# Fitting a minibinder to a split barrel protein

The target is a general stress protein from Bacteroidota that contains an FMN-binding split barrel domain. Its site spans β-strands bearing both hydrophobic and charged side chains, the neighbouring loops, and an aromatic helical stretch near the C-terminus.

The target sequence: MNTQTAQETQAQILKNKILELQSALFFSESSSIVKLPTHVISEVEIDEEEQIWFVIPKPVQHIDAFDKEIPAKLDFFRKGMDFFVKVTGTAYIIADREEIDYHPTLSAEMKERMKGERVIAMKVRMQDMELVDNSPKPTRNWFQASRSQLSSWFF

The starting binder, 69 residues in three helices: QKLSEKTQERLKRLYPILKRLLKEAGFSEEDIEELAKLLYIILKRAEESGAEIEDSTIKKFIYLYFFPN

The two are predicted to dock like this:
């Protein structure tokens, strides 16, 4: 039986779902010296090494973490989809423009975006990906629990 | 599993504002329920991660979610 092929297909399916969703919340966890603010990510690309590439606005505070590994999470959502994707990984701030310019598979559009003056370029090496079923049609139990929780929060 | 009291207060403040925005834009009651679900998931995820998330970032994400390009 070919479990290697099944695992590769599952991983490819998850990557395709991330690219389909595109929009995410980026959370940097504060175990590192640098704590980046949580940001909305609008567009991403995934390279051959399963790294997610994107930009964030330059933060107001000074960043001195170009060689640091930053524990991070990306939660991908899109309206109309039956799922969302949670990614856990390690984020890196890209200091070397040549890494961007000579990257073999990033699109020209992404490369240009990453070199903008008002952004910092980032990549996340994915360590774990979880597909969460977000079926819009309720299981009755889920729907009732959410309504009850909402009532307790807002009334 | 339960959200902290601080996070519950954020929900009580943010949800009515965003709900009104969606209603004024013509979104359905199903979309309003989806908003509540998303706010819960976002705030729970941030709390579990020890991450800080500003109200403006939550609003921006919700806006992009419901009003895509």
């Amino acid at each position: 039986m070919n479990t290697q092929t099944a695992q590769e297909t599952q991983a490819q399916i998850l990557k395709n779902k991330i690219l389909e969703l595109q929009s995410a919340l980026f959370f940097s966890e504060s175990s590192s010296i640098v704590k980046l603010p949580t940001h909305v990510i609008s567009e991403v690309e995934i390279d051959e090494e399963e790294q997610i590439w994107f930009v964030i606005p330059k933060p107001v505070q000074h960043i001195d973490a170009f060689d640091k590994e930053i524990p991070a999470k990306l939660d991908f959502f899109r309206k109309g989809m039956d799922f969302f994707v949670k990614v856990t990984g390690t984020a890196y701030i890209i200091a070397d423009r040549e890494e961007i310019d000579y990257h073999p598979t990033l699109s020209a559009e992404m490369k240009e975006r990453m070199k903008g003056e008002r952004v910092i370029a980032m990549k996340v090496r994915m360590q774990d990906m979880e597909l969460v079923d977000n079926s819009p049609k309720p299981t009755r139990n889920w729907f009732q629990a959410s309504r009850s929780q909402l009532s307790s929060w807002f009334f | 599993q339960k959200l902290s009291e601080k996070t519950q207060e954020r929900l009580k403040r943010l949800y009515p504002i965003l709900k009104r925005l969606l209603k004024e834009a013509g979104f359905s009651e199903e979309d309003i329920e989806e908003l509540a679900k998303l706010l819960y998931i976002i705030l729970k995820r941030a709390e579990e991660s020890g991450a800080e998330i500003e109200d403006s970032t939550i609003k921006k994400f919700i806006y992009l979610y419901f009003f895509p390009n």

Every structure and every effect on binding described here comes from calculation rather than experiment. Each variant is made from the best design so far, called the reference, and is compared with it.

## Helix 2 and the loop facing the strands

Binder Arg45 forms a salt bridge with target Asp75 but lies near the like charges of target Lys73 and Lys86. Binder Ala46 rests on target Phe27, and binder Leu64, in helix 3, grazes target Val40 and Ser42. What do Arg45→Phe, Ala46→Trp and Leu64→Val do together?

They are predicted to be deleterious, so the starting design remains the reference. The variant cannot be placed reliably on the target. Losing the salt bridge or crowding the strands with two rings could be responsible, but neither is tested alone.

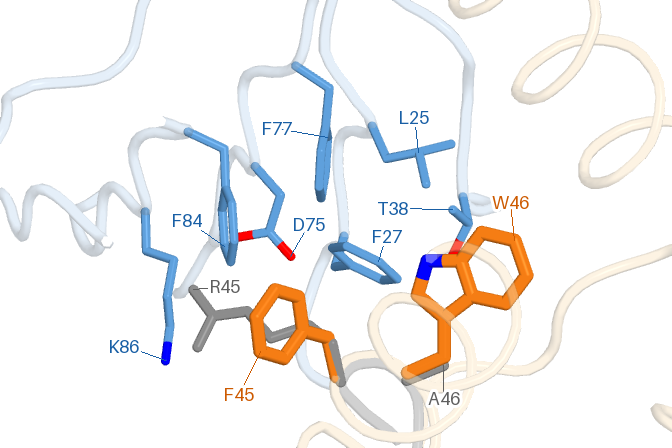
Arg45→Phe and Ala46→Trp are laid onto the reference pose near target Phe27, Asp75 and Lys86, with old side chains gray, new ones orange and target residues blue. Only one of the repeated predictions is pictured each time, with dashes for its possible hydrogen bonds; some don't hold up in repeat predictions, and the text doesn't count them.

In the loop after helix 2, binder Gly50 only brushes target Lys35. What does Gly50→Lys bring?

It is expected to help, and this variant becomes the reference. Lys50 hydrogen-bonds through its backbone to target Ser30, while binder Glu52 gains contact with that serine and a backbone-to-backbone hydrogen bond with target Thr38. Since the new bonds use the main chain, the benefit may come from a better-positioned, less flexible loop more than from the charge.

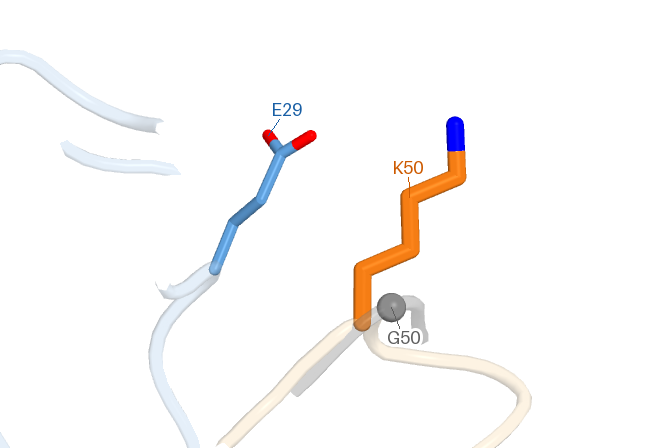
Gly50→Lys is shown beside target Glu29.

Farther along the loop, binder Ile53 leans on target Thr38. Does trimming a carbon with Ile53→Val matter?

The replacement is predicted to be neutral and is not kept. Valine still reaches the threonine, so the shorter branched side chain seems sufficient. Elsewhere, binder Lys37 loses a hydrogen bond to target Asn134.

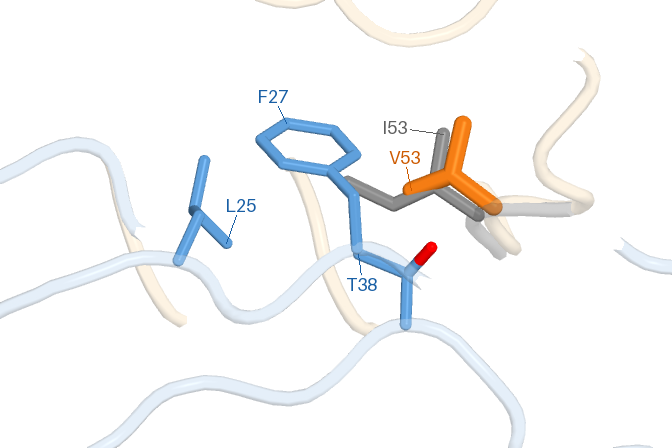
Ile53→Val is shown with target Leu25, Phe27 and Thr38.

In the reference, binder Lys37 makes that bond and touches target Trp142. Binder Ile42 sits against target Leu25, and binder Thr57, in helix 3, against target Thr38 and His39. How do Lys37→Tyr, Ile42→Arg and Thr57→Ile fare?

They are expected to hurt badly, and no dependable arrangement of the complex emerges. Putting arginine's charge against a leucine is a plausible cause, though any of the three could contribute.

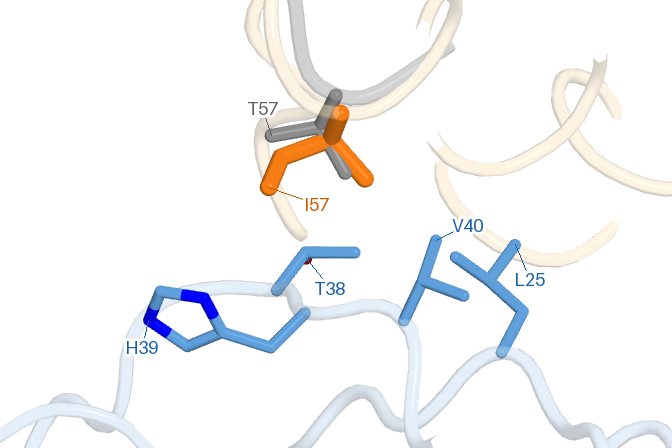
Thr57→Ile is shown among target Leu25, Thr38, His39 and Val40.

## The target's aromatic helix and the interface rim

Binder Leu3, near the N-terminus, touches target Trp153, and binder Tyr15, in helix 1, touches target Phe154. Binder Asp31, in helix 2, pairs with the charge of target Lys79. What follows from Leu3→Phe, Tyr15→Phe and Asp31→Tyr?

The combination is predicted to be neutral, leaving the reference unchanged. Both phenylalanines keep the old aromatic partners, but Tyr31 gives up the salt bridge and finds no steady contact. The binder's C-terminal end gains contacts with target Lys79 and Phe84 as helix 2 loses those with target Phe77, so gains and losses may cancel.

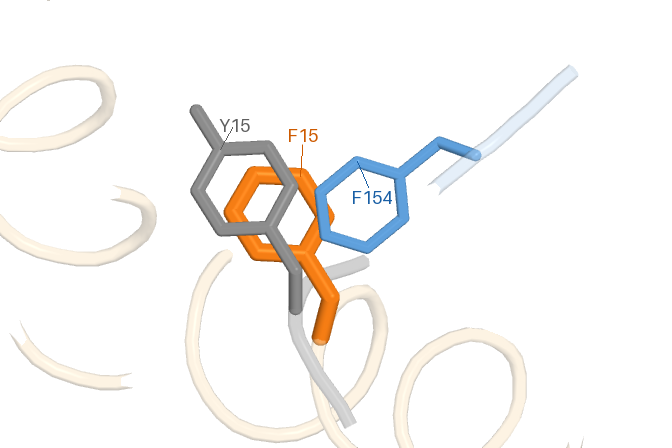
Tyr15→Phe is shown next to target Phe154.

Binder Ala36, in helix 2, lies against target Phe154. What happens when Ala36→Gly removes its methyl group?

The predicted effect is neutral, and alanine stays. Glycine merely skims target Leu150, suggesting that the alanine contact contributes little.

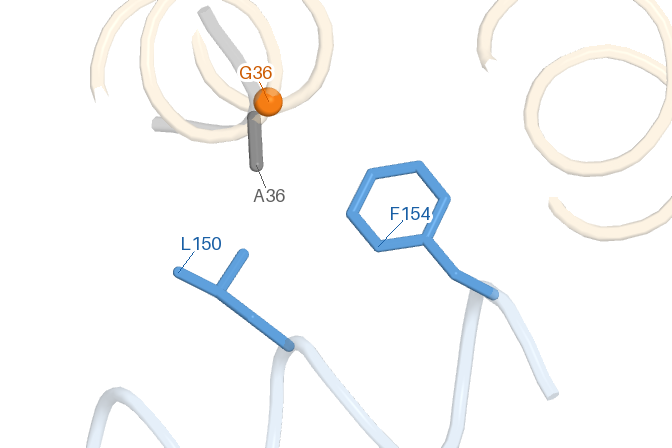
Ala36→Gly is shown with target Leu150 and Phe154.

At the end of helix 2, binder Ser49 hydrogen-bonds to target Lys73. How does the longer, nonpolar side chain of Ser49→Met compare?

It is expected to hurt and is set aside. Methionine spreads over target Phe27, Ser28, Ala72 and Lys73, but binder Lys37, Glu52 and Thr57 lose contacts with target Asn134, Ser30 and Thr38, respectively. Accommodating its length may disturb the fit elsewhere.

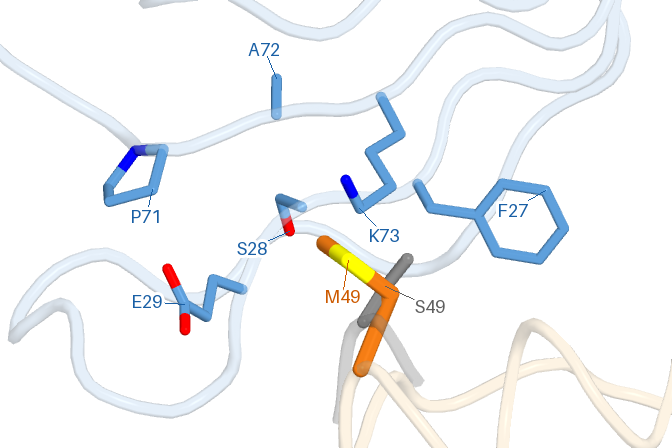
Ser49→Met is shown near target Phe27, Ser28, Ala72 and Lys73.

Return to binder Ala36 and its contact with target Phe154. What about Ala36→Pro?

This is predicted to be neutral and is not adopted. The binder shifts, proline has no stable partner, and binder Tyr40 loses target Trp153. Proline often disrupts helices, and the contacts do not explain why it is tolerated here.

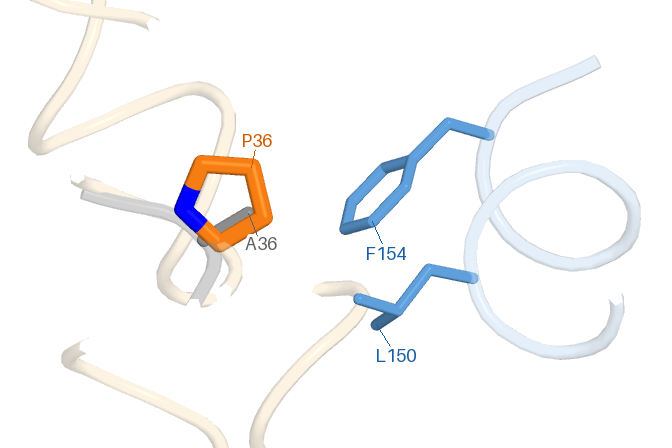
Ala36→Pro is shown with target Leu150 and Phe154.

## The hydrophobic patches and their polar borders

Binder Phe61, in helix 3, nestles among target Ala24, Leu25, Val40 and Phe77. Binder Glu34, in helix 2, forms a salt bridge with target Lys79, and binder Glu52 touches target Ser30 while bonding through its backbone to target Thr38. What comes of Glu34→His, Glu52→Pro and Phe61→Gly?

The set is predicted to be strongly deleterious, and the binder's position becomes uncertain. Each offers a possible reason: histidine lacks the negative charge, proline has no backbone NH to donate, and glycine leaves a hydrophobic patch uncovered.

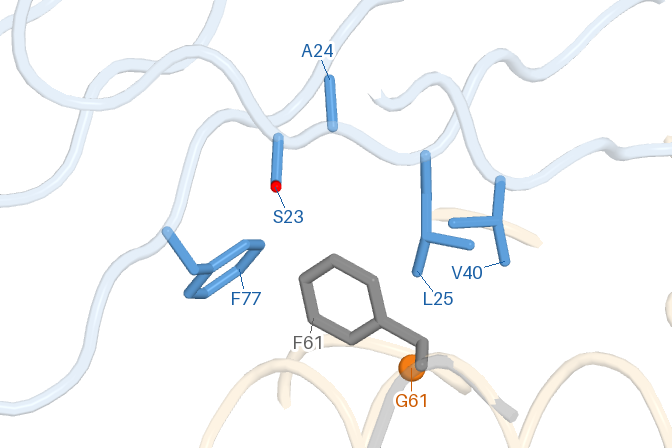
Phe61→Gly is laid onto the reference pose near target Ala24, Leu25, Val40 and Phe77.

Binder Leu11, in helix 1, contacts target Trp153 and Phe154. In helix 2, binder Ala46 meets target Phe27, and binder Glu48 just reaches target Lys73. Where do Leu11→Phe, Ala46→Ser and Glu48→Lys lead?

They are expected to hurt severely, leaving no trustworthy model of the complex. Extra bulk at 11, polarity against a ring at 46 or charge repulsion at 48 might be to blame, but their effects cannot be separated.

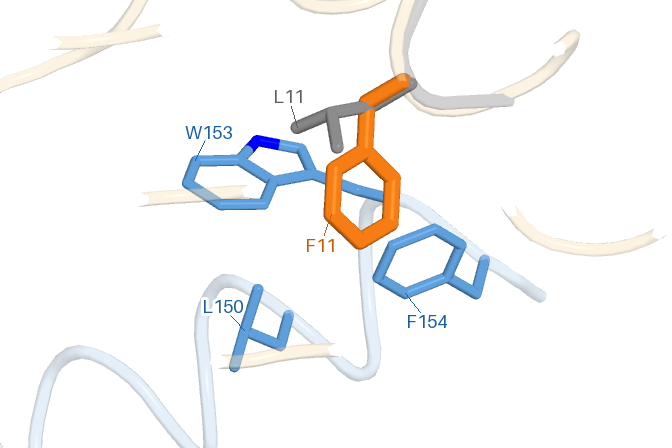
Leu11→Phe is laid onto the reference pose beside target Leu150, Trp153 and Phe154.

What if binder Glu48, with its glancing contact to target Lys73, changes alone through Glu48→Met?

The prediction is neutral, and the reference stands. Methionine makes no lasting target contact, which suggests a position at the margin of the interface.

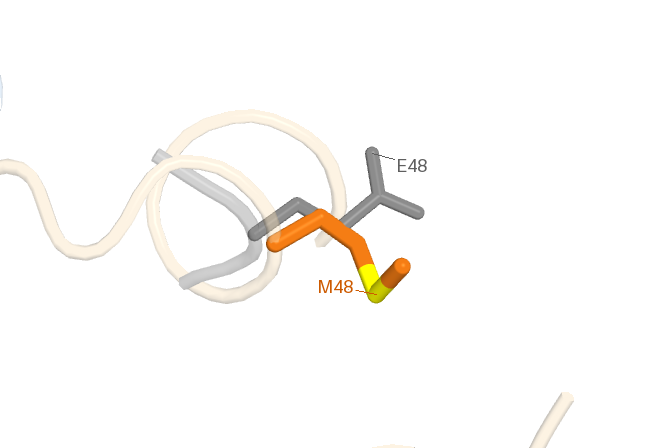
Glu48→Met is shown with no target residue near enough to draw.

Binder Tyr15 touches target Phe154, while in helix 2 binder Tyr40 touches target Trp153 and binder Ile41 touches target Phe77. What is the effect of Tyr15→Phe, Tyr40→Phe and Ile41→Tyr?

Together they are predicted to be beneficial, and all three enter the reference. Phe15 keeps its partner, and Phe40 reaches target Ala145 and Leu150 as well as Trp153. Tyr41 hydrogen-bonds to target Asp75 and lies among target Phe77, Phe84, Trp142 and Phe143, although binder Lys37 loses its contacts. Tyrosine seems suited to an aromatic patch bordered by an acid, but the credit belongs to the group.

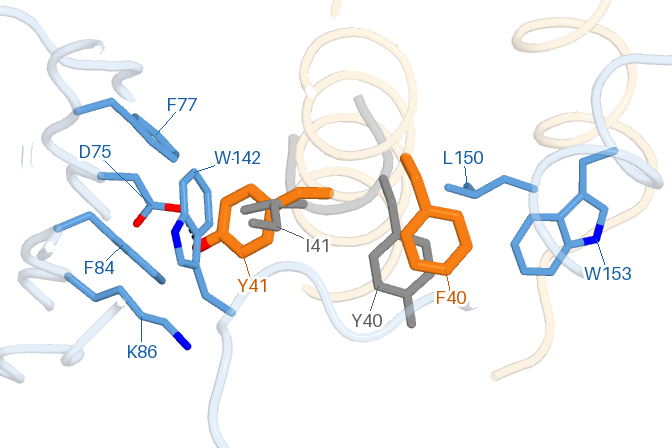
Ile41→Tyr and Tyr40→Phe are shown with target Asp75, Phe77, Phe84, Leu150 and Trp153.

With Tyr41 so placed, binder Ser49 still bonds to target Lys73, and binder Phe61 still covers target Ala24, Leu25, Val40 and Phe77. How do Tyr41→Phe, Ser49→Tyr and Phe61→Tyr perform?

They are predicted to be deleterious and are dropped. Phe41 loses the hydrogen bond and retains only target Phe84. Tyr49 meets target Phe27 and Lys73, while Tyr61 keeps just target Leu25 and Phe77. Removing a paired hydroxyl at 41 and adding one in nonpolar surroundings at 61 may both carry a cost.

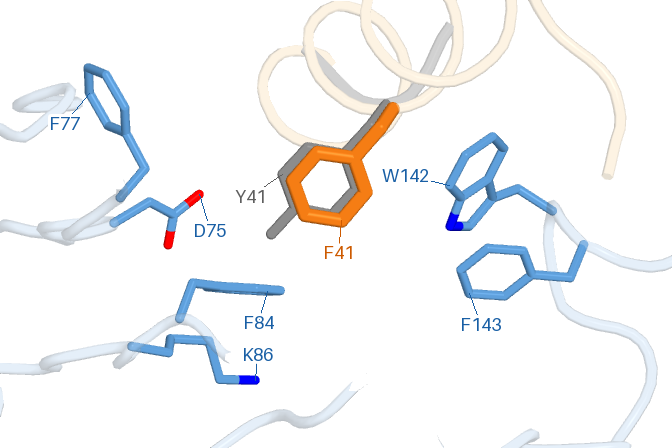
Tyr41→Phe is shown among target Asp75, Phe77, Phe84 and Trp142.

Suppose binder Ser49 instead trades its hydrogen bond to target Lys73 for a branched hydrocarbon. What does Ser49→Ile do?

It is expected to help and joins the reference. Isoleucine rests on target Phe27 and Lys73, while binder Arg45 loses some packing on target Asp75 and is no longer close to the positive charge of target Lys73. Methionine and tyrosine also reach both of isoleucine's partners, so contact alone is no explanation. A compact shape may fit better, though methionine is tried in an earlier reference and tyrosine only alongside other replacements.

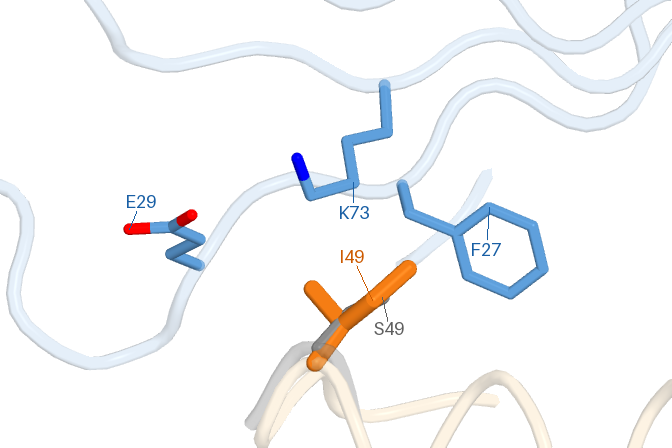
Ser49→Ile is shown with target Phe27, Glu29 and Lys73.

## Across the binder's three helices

In helix 1, binder Lys12 lightly touches target Trp153. Does reversing its charge with Lys12→Asp make a difference?

The reversal is predicted to be neutral, so lysine stays. Aspartate has no steady partner, and binder Phe40 loses target Trp153. Charge at this position probably matters little to the target.

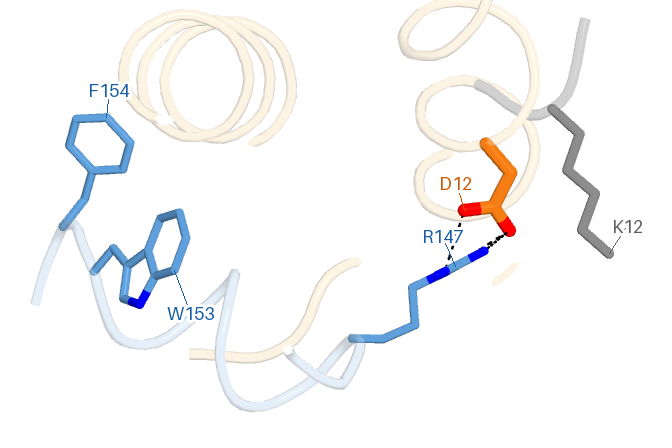
Lys12→Asp is shown near target Arg147, Trp153 and Phe154.

Early in helix 2, binder Glu30 has no consistent contact with the target. What does Glu30→Asp change?

Its expected effect is neutral, and it is not carried forward. Aspartate likewise stays unengaged and preserves the charge, which likely explains the result. New contacts from binder Gln1 and Phe40 to target Gln149 and Ala145, respectively, bring no evident advantage.

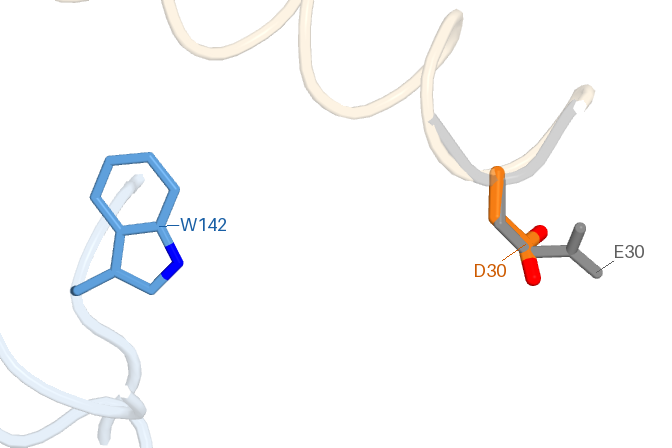
Glu30→Asp is shown with target Trp142.

In helix 3, binder Phe61 lies over target Ala24, Leu25, Val40 and Phe77. What happens with Phe61→Asn alone?

It is predicted to be strongly deleterious, with no credible placement of the binder. A small polar amide presumably cannot substitute for a ring on this nonpolar surface, a reading consistent with the poorer variants containing Gly61 or Tyr61.

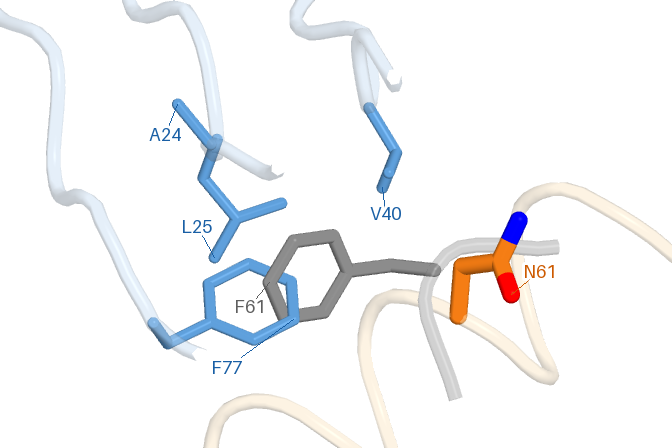
Phe61→Asn is shown with target Ala24, Leu25, Val40 and Phe77.

## The interface as a whole

The best design carries Tyr15→Phe, Tyr40→Phe, Ile41→Tyr, Ser49→Ile and Gly50→Lys. It is predicted to be far better than the start, and its interface is modelled with confidence.

Its sequence: QKLSEKTQERLKRLFPILKRLLKEAGFSEEDIEELAKLLFYILKRAEEIKAEIEDSTIKKFIYLYFFPN

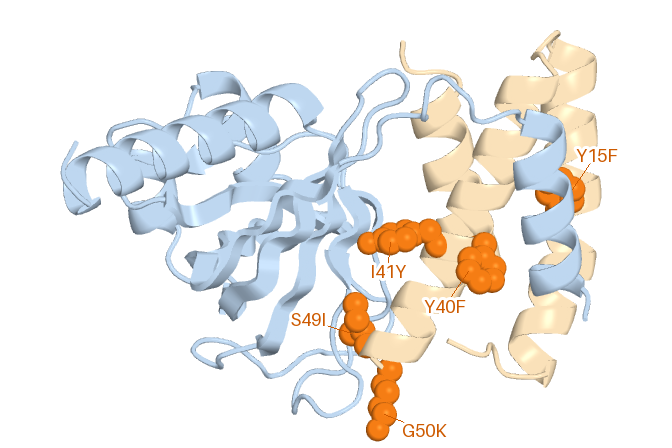
The whole final complex shows the target in pale blue and the binder in pale orange, with side chains that differ from the start as orange spheres.

The predictions favor a binder that covers the target's hydrophobic strand surface while satisfying its polar border. The clearest preference is for phenylalanine at binder position 61, over target Ala24, Leu25, Val40 and Phe77. Compact, hydrophobic Ile49 suits target Phe27, and Lys50 appears to support a binder loop whose backbone bonds to target Ser30 and Thr38. Favored as a group are binder Tyr41, joining target Asp75 to the Phe77 and Phe84 patch, and binder Phe15 and Phe40, against target Phe154 and Trp153.

The best model also keeps the binder's nonpolar Leu11, Ile42 and Ala46, its Arg45 opposite target Asp75, and its Asp31 and Glu34 opposite target Lys79, although none is tested alone. Binder positions 12, 30, 36, 48 and 53 tolerate the replacements tried. The predictions argue against a small polar residue at 61 or methionine at 49 and, less certainly, against charge at 42, bulk or polarity at 46, and proline at 52.